# Shaping a Minibinder Against a DUF6883 Domain

A histidine on a short helix, flanked by two lysines, marks the site studied here on a DUF6883 domain-containing protein from Prosthecobacter sp. The starting design was a helical minibinder of 65 residues. Every structure, and every verdict on binding, came from computation rather than measurement.

Target: MKLPGSQDAIVEIEKLSDYSLSPDHPVGKHKARVFEASLGLRQDHAEEIQRRLLEAARTYECIATKLTPHGQHYEMDFMFTRAGKSALVRAVWIIRHGEKSPRLVTFHVL

Starting binder: KRTKEEIEEFFDEQADRLLKRFGSSRAVSKFFDLLDEFMENEESDEGEEIYEEIRDFVREVLEND

This is the structural model for those sequences.
Amino acid sequence: MKLPGSQDAIVEIEKLSDYSLSPDHPVGKHKARVFEASLGLRQDHAEEIQRRLLEAARTYECIATKLTPHGQHYEMDFMFTRAGKSALVRAVWIIRHGEKSPRLVTFHVL
Amino acid sequence: KRTKEEIEEFFDEQADRLLKRFGSSRAVSKFFDLLDEFMENEESDEGEEIYEEIRDFVREVLEND
């Protein structure tokens, strides 16, 4: 299915720069290590990745997964290619109850 | 009850074990999904349940076959 509200998707840059791509975050550093090894992605690429995720939201199909007290989750797996490197990645989105725009929850290499 | 530091040390150890054994894989992907969910629910009853799910998952994956 297409991600509902995909044209208005929200990617908070801080989830990328301060968590998923942060080598200093106590938990996110493990994801940052894999991003660098697999795709050569680092913290200073956060803005580019934000743009790529917004484009991906409009491009790829997703699966509705769990419904929590916070909202409906969607999983989106796609091939991410940059600078000659490729990896399968997952973006997880939530539409919070009472809202219409999907927000990025997670982004990581598979 | 676990401290924040004990939880982070557990995540460090398990991430290293999973990456060493499986590399980029479905098992590592599920581990990261659970970690991200834990971080969204940190310090709640829901977060405690997610932490236990992480422990069970890692044990099953690393101790089975």

The binder's first helix lay against target Pro26, Val27, Lys29, His30 and Arg33. Its second ran from target Leu110 and His108 past Lys31 to Tyr19 and Lys15. Each candidate was made from the running best and compared with it. Mutated residues always belong to the binder.

## The two contact helices

The first candidate changed aspartate 12 to phenylalanine, alanine 15 to leucine and glutamate 40 to isoleucine. Asp12 had formed a salt bridge with target Lys29 and a hydrogen bond to His30, Ala15 had rested on that histidine, and Glu40 had paired with target Lys15. The mutations were predicted to weaken binding and were dropped. No reliable pose emerged, perhaps because hydrophobic groups had replaced two charge partners.

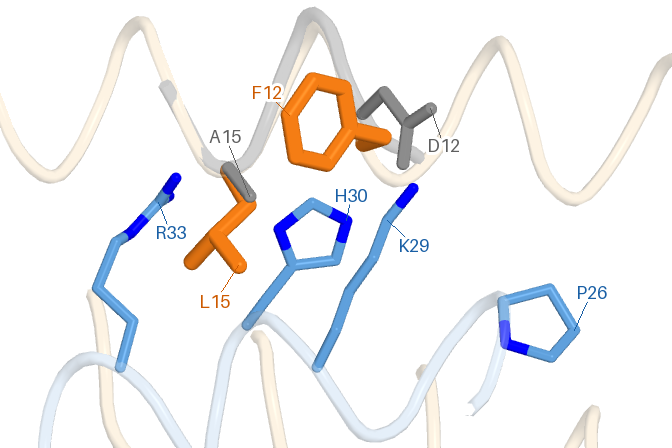
Aspartate 12 to phenylalanine and alanine 15 to leucine, overlaid on the earlier pose near target Lys29 and His30, with old side chains gray, new ones orange and target residues blue. Throughout, dashed lines are the polar contacts of just the one model drawn; some don't hold up in repeat predictions, and the text doesn't count them.

Next came phenylalanine 32 to leucine and phenylalanine 38 to tryptophan, both in the second helix. Phe32 had touched target His30, Lys31, Val34 and His108, while Phe38 had no lasting contact. This candidate was superior by the score and became the running best. Leu32 kept all but His108, Trp38 reached target Val27, and binder Leu35 gained His30. Better nonpolar packing may have outweighed a salt bridge lost between binder Asp33 and target Arg90.

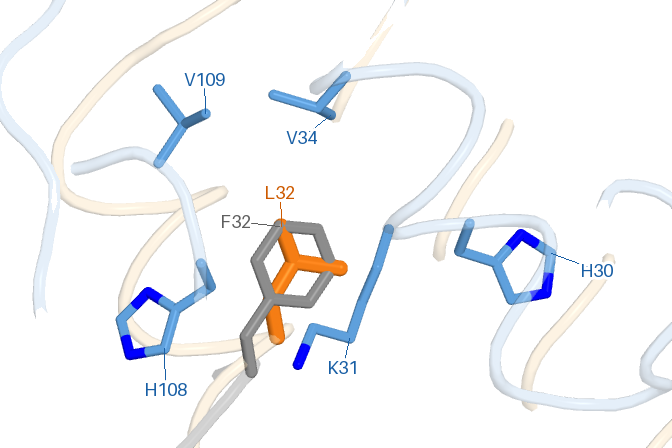
Phenylalanine 32 to leucine, beside target His30, Lys31, Val34 and His108.

Aspartate 12 to tyrosine was then paired with aspartate 36 to asparagine. Asp12 had held target Lys29 and His30; Asp36 had bridged to target Lys31 and hydrogen-bonded to Tyr19 and Thr106. The pair was computed to be highly unfavorable, and the complex could not be placed with confidence. Asparagine resembles aspartate in shape but lacks its charge, so both lysines presumably lost partners.

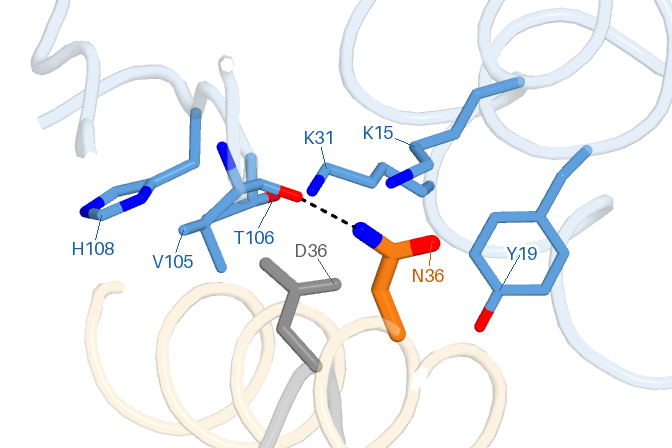
Aspartate 36 to asparagine, near target Tyr19, Lys31 and Thr106.

Another candidate combined aspartate 33 to glutamate with methionine 39 to asparagine. Asp33 had hydrogen-bonded to target His108, and Met39 had lain against target Tyr19, His25 and Val27. The model found this version more likely to bind, and it was carried forward. Glu33 preserved the hydrogen bond, while Asn39 kept only Tyr19. The longer acid may have suited its basic surroundings, but the contacts did not explain the gain.

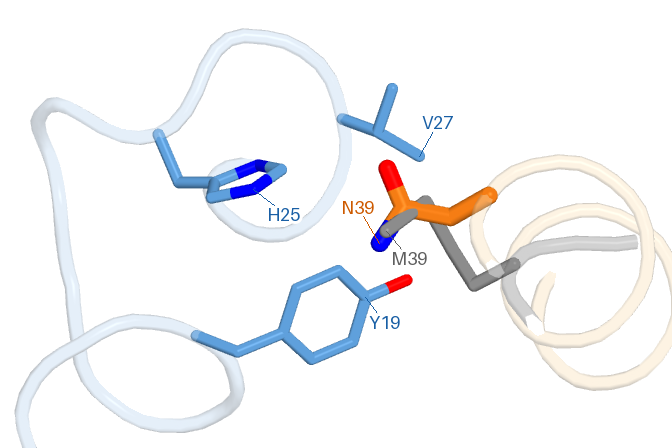
Methionine 39 to asparagine, with target Tyr19, His25 and Val27.

Aspartate 12 to glycine and asparagine 39 to tyrosine altered the residues facing target Lys29 and His30 and target Tyr19, respectively. Predicted binding weakened sharply, with no trustworthy pose. Glycine offers no side chain for pairing and tends to loosen helices, although the bulky tyrosine could also have been responsible.

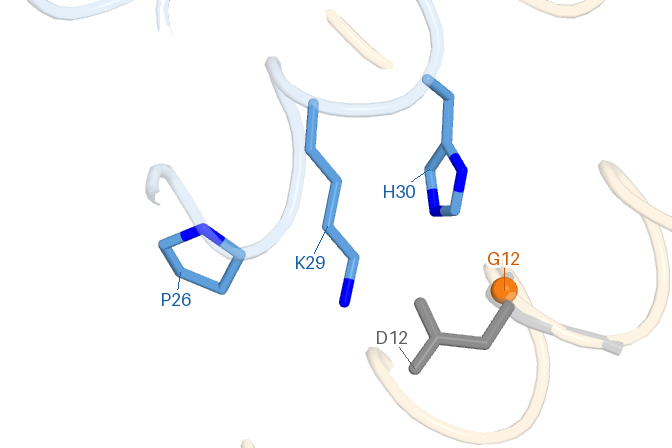
Aspartate 12 to glycine, overlaid on the earlier pose beside target Pro26, Lys29 and His30.

## Around target His30 and Val27

Binder Ala15 and Leu32 approached target His30 from different helices, with Leu32 also touching Lys31 and Val34. Changing alanine 15 to glutamine and leucine 32 to histidine gave a far inferior score. The binding geometry was uncertain; plausibly, polar groups fitted poorly into this close packing.

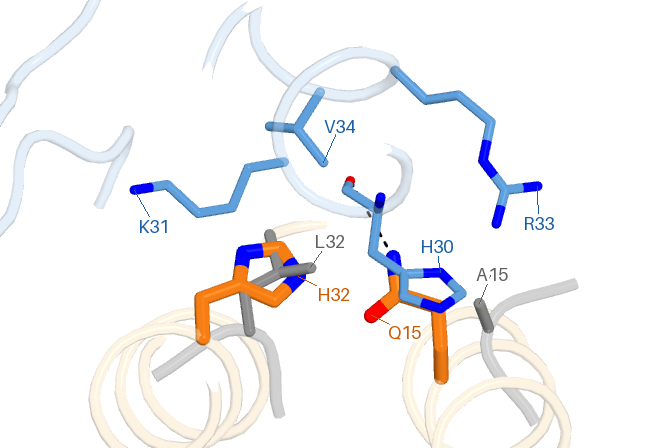
Leucine 32 to histidine and alanine 15 to glutamine, around target His30, Lys31, Arg33 and Val34.

Leucine 19 to phenylalanine, in the first helix, accompanied phenylalanine 57 to tyrosine, in the third. Leu19 had leaned on target Arg33, whereas Phe57 had no regular partner. Predicted binding was essentially unchanged, so the running best stood. Phe19 added target Val34 and binder Ser24 gained a hydrogen bond to target Ser38, showing that extra contacts need not improve a prediction.

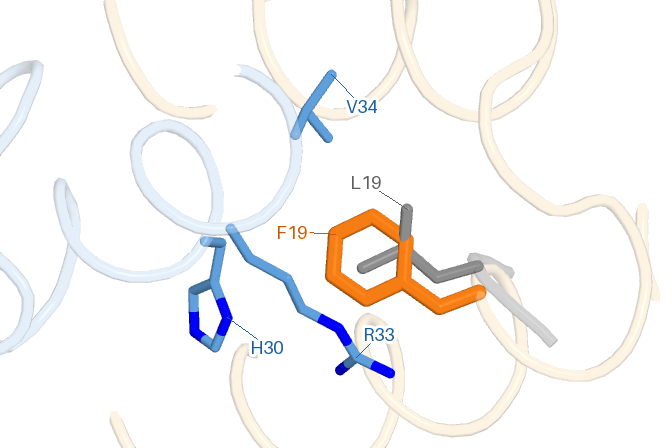
Leucine 19 to phenylalanine, near target His30, Arg33 and Val34.

The following candidate changed leucine 35 to isoleucine and tryptophan 38 to tyrosine. Both old residues had covered target Val27, and Leu35 had also met His30. It was much less likely to bind, by the model. Ile35 retained only Val27, Tyr38 fell out of contact, and binder Leu32 lost target Val34. Even conservative changes in branching and ring size apparently disturbed the fit.

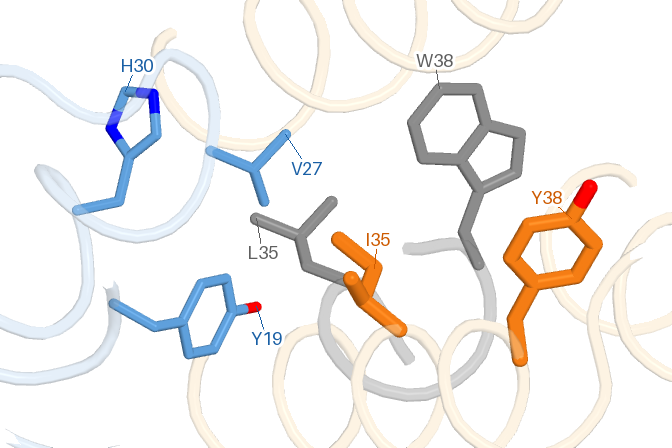
Leucine 35 to isoleucine and tryptophan 38 to tyrosine, beside target Tyr19, Val27 and His30.

## The basic residues across the site

Aspartate 12 to tyrosine returned, now with glutamate 33 to glutamine. These acids had engaged target Lys29 and His30, and target His108, respectively. The combination was computed to be strongly unfavorable and yielded no dependable pose. Removing two negative charges probably reduced attraction to this basic surface.

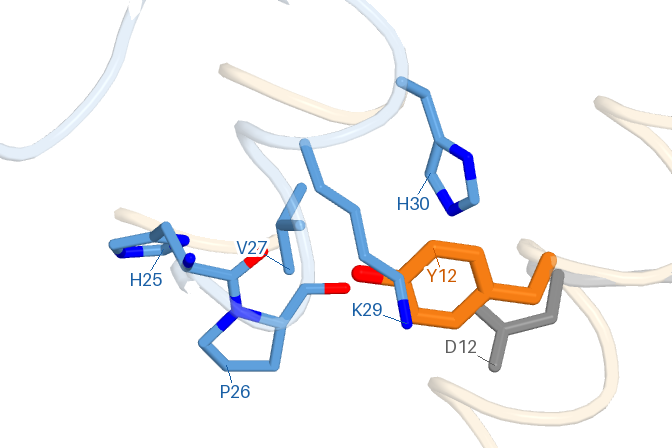
Aspartate 12 to tyrosine, overlaid on the earlier pose near target Pro26, Lys29 and His30.

Three aromatic residues entered together: aspartate 12 to tryptophan, leucine 19 to tyrosine and leucine 35 to tyrosine. Their predecessors had contacted target Lys29 and His30, Arg33, and Val27 and His30, in that order. The result was far inferior by the score. The binder shifted, placing Trp12 on target Pro26, its own Tyr19 on target His30 and Arg33, and Tyr35 on target Tyr19 and Val27. Binder Asp16 left target Arg33 for Lys29 and His30, suggesting that this spot still attracted an acid.

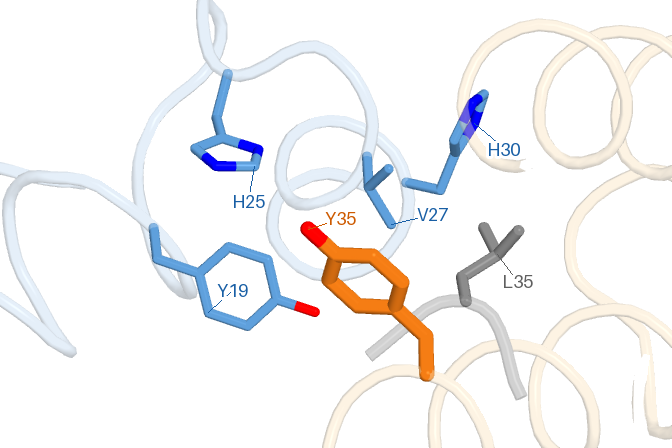
Leucine 35 to tyrosine, among target Tyr19, His25, Val27 and His30.

Leucine 19 to asparagine, glutamate 33 to phenylalanine and asparagine 39 to arginine replaced residues that had touched target Arg33, His108 and Tyr19, respectively. The set was predicted to weaken binding greatly, and its pose was unresolved. Losing an acid while adding a positive charge may have opposed the target's own charge.

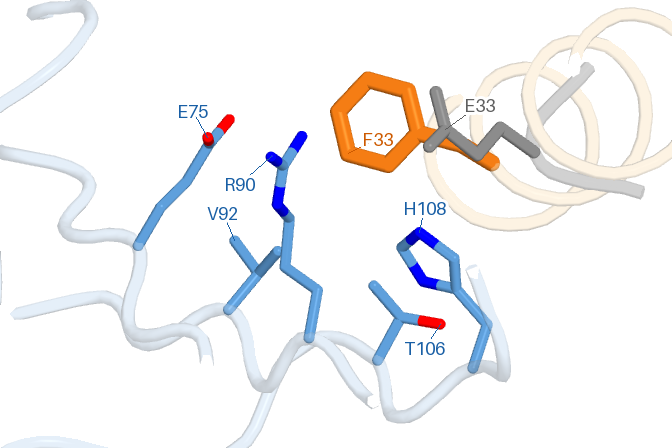
Glutamate 33 to phenylalanine, near target Glu75, Arg90 and His108.

## The edges of the interface

Serine 25 to valine, in a loop, was tested with glutamate 40 to tyrosine. Ser25 had only grazed target Leu110, and Glu40 had just reached target Lys15. The model rated binding much less likely. Val25 made no persistent contact, and Tyr40 settled on target His70. Such light original contacts hardly explained the loss; loop shape or overall charge may have mattered.

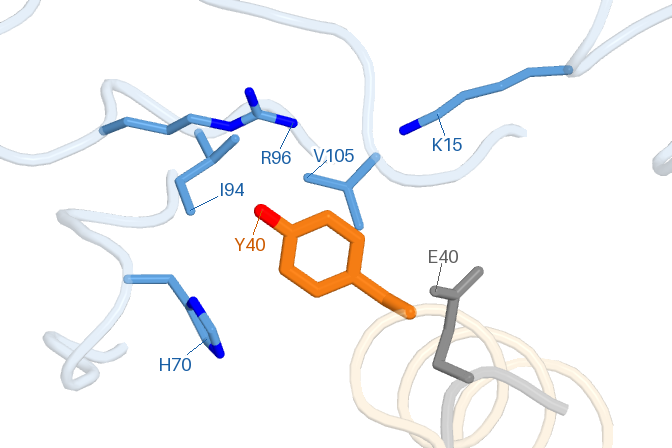
Glutamate 40 to tyrosine, with target Lys15, His70 and Arg96.

Serine 29 to alanine came with glycine 47 to lysine and leucine 62 to phenylalanine. Ser29 had hydrogen-bonded to the backbone of target Val109 and touched Leu110; the other two sat in the third helix without steady target contact. The trio was computed to be favorable and was kept. Ala29 lost the hydrogen bond but still met Leu110, and the others remained out of contact. Alanine and lysine favor helices more than serine and glycine do, so a steadier fold was one possible cause.

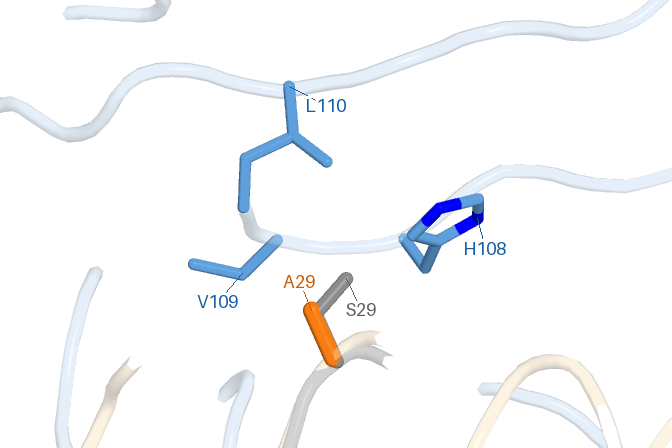
Serine 29 to alanine, beside target His108, Val109 and Leu110.

Glutamate 8 to leucine changed a first-helix residue lying on target Pro26, while glutamate 63 to lysine changed a loop residue with no stable contact. Together they were predicted to strengthen binding, giving a new running best. Leu8 stayed on Pro26, and Lys63 found no partner. Leucine likely suited the nonpolar proline ring, though its contribution was not isolated.

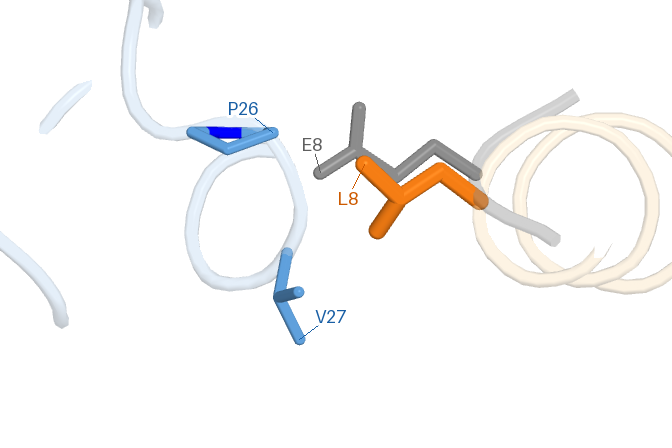
Glutamate 8 to leucine, next to target Pro26 and Val27.

## The partners of target Lys29 and Lys31

Aspartate 12 to threonine was combined with leucine 19 to alanine. Asp12 had still held target Lys29 and His30, while Leu19 had brushed Arg33 and Val34. The score judged this candidate far inferior. Thr12 merely skimmed target Pro26 and Val27, and Ala19 met His30. Binder Glu33 also lost target His108 and a salt bridge it had by then formed with Arg90, suggesting a disturbance across the interface.

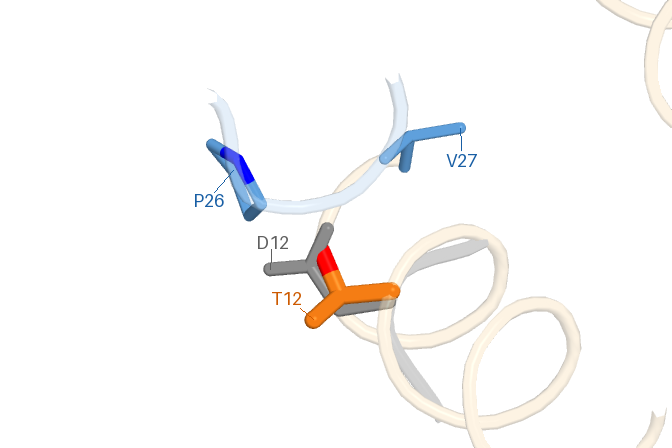
Aspartate 12 to threonine near target Pro26 and Val27, with the old binder overlaid on the new pose.

Aspartate 36 to alanine and glutamate 40 to proline replaced the partners of target Lys31 and Lys15; Asp36 had also contacted target Tyr19 and Thr106. A large loss of binding was predicted, and no convincing pose formed. Neither replacement can form a salt bridge, and proline may also have distorted the helix.

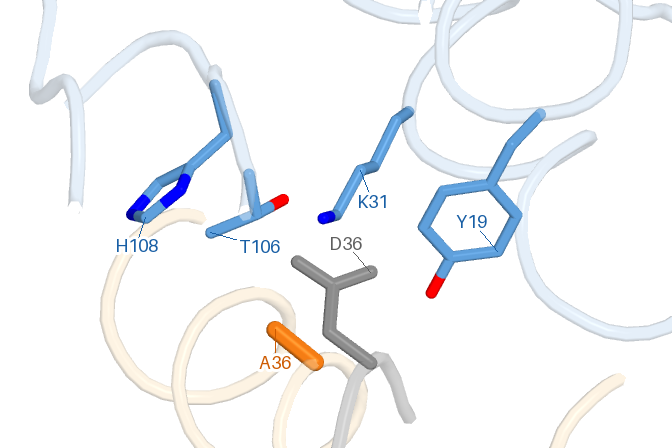
Aspartate 36 to alanine, amid target Tyr19, Lys31, Thr106 and His108.

Aspartate 12 to glutamine was joined by serine 25 to valine, altering the link to target Lys29 and His30 and the faint touch on Leu110. The pair was computed to be markedly unfavorable. Gln12 hydrogen-bonded to Lys29 and rested on His30, but lacked the salt bridge and the hydrogen bond to the histidine; Val25 again had no steady partner. Lost charge was a plausible cause, although Val25 had also appeared in another poor candidate.

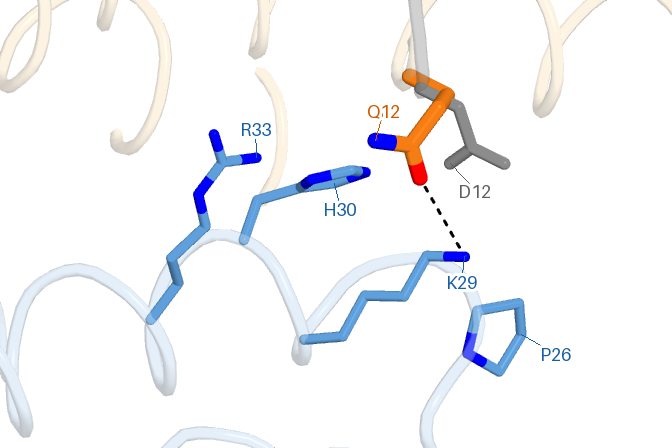
Aspartate 12 to glutamine, near target Pro26, Lys29, His30 and Arg33.

## The resulting complex

The best design was the one that introduced Leu8 and Lys63, retaining the earlier Ala29, Leu32, Glu33, Trp38, Asn39, Lys47 and Phe62. It was far superior to the start by the score, with a confidently predicted interface.

Final binder: KRTKEEILEFFDEQADRLLKRFGSSRAVAKFLELLDEWNENEESDEKEEIYEEIRDFVREVFKND

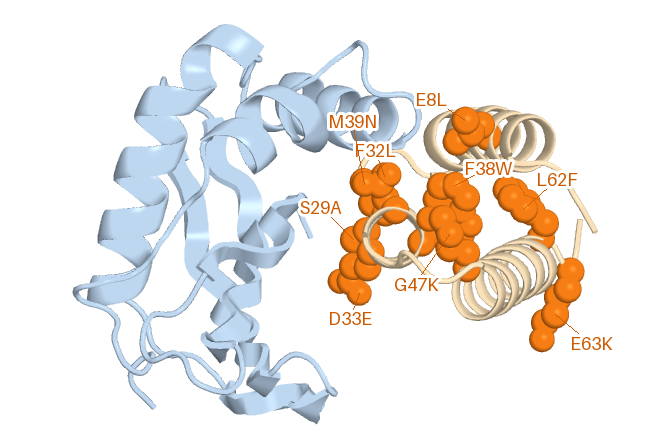
The final complex, with the target pale blue, the binder pale orange and side chains that differ from the start as orange spheres.

## What the target wants from a binder

The predictions favor acids facing the target's basic residues: binder Asp12 at Lys29 and His30, Asp36 at Lys31 and Tyr19, Glu33 at Arg90 and His108, and Asp16, Glu37 and Glu40 at Arg33, Lys66 and Lys15. The evidence was strongest for Asp12, since every candidate replacing it fared worse, although each carried other mutations too.

Between these charges, the model favors closely fitted nonpolar side chains: binder Ala15, Leu32 and Leu35 around target His30, Trp38 on Val27, Leu8 on Pro26 and Ala29 on Leu110. A modest asparagine at binder position 39 was accommodated beside target Tyr19 and Val27. The predictions argue against neutralizing the acids at 12, 33, 36 and 40, enlarging residue 15, making residue 32 polar, reshaping Leu35 and Trp38, or placing valine at 25.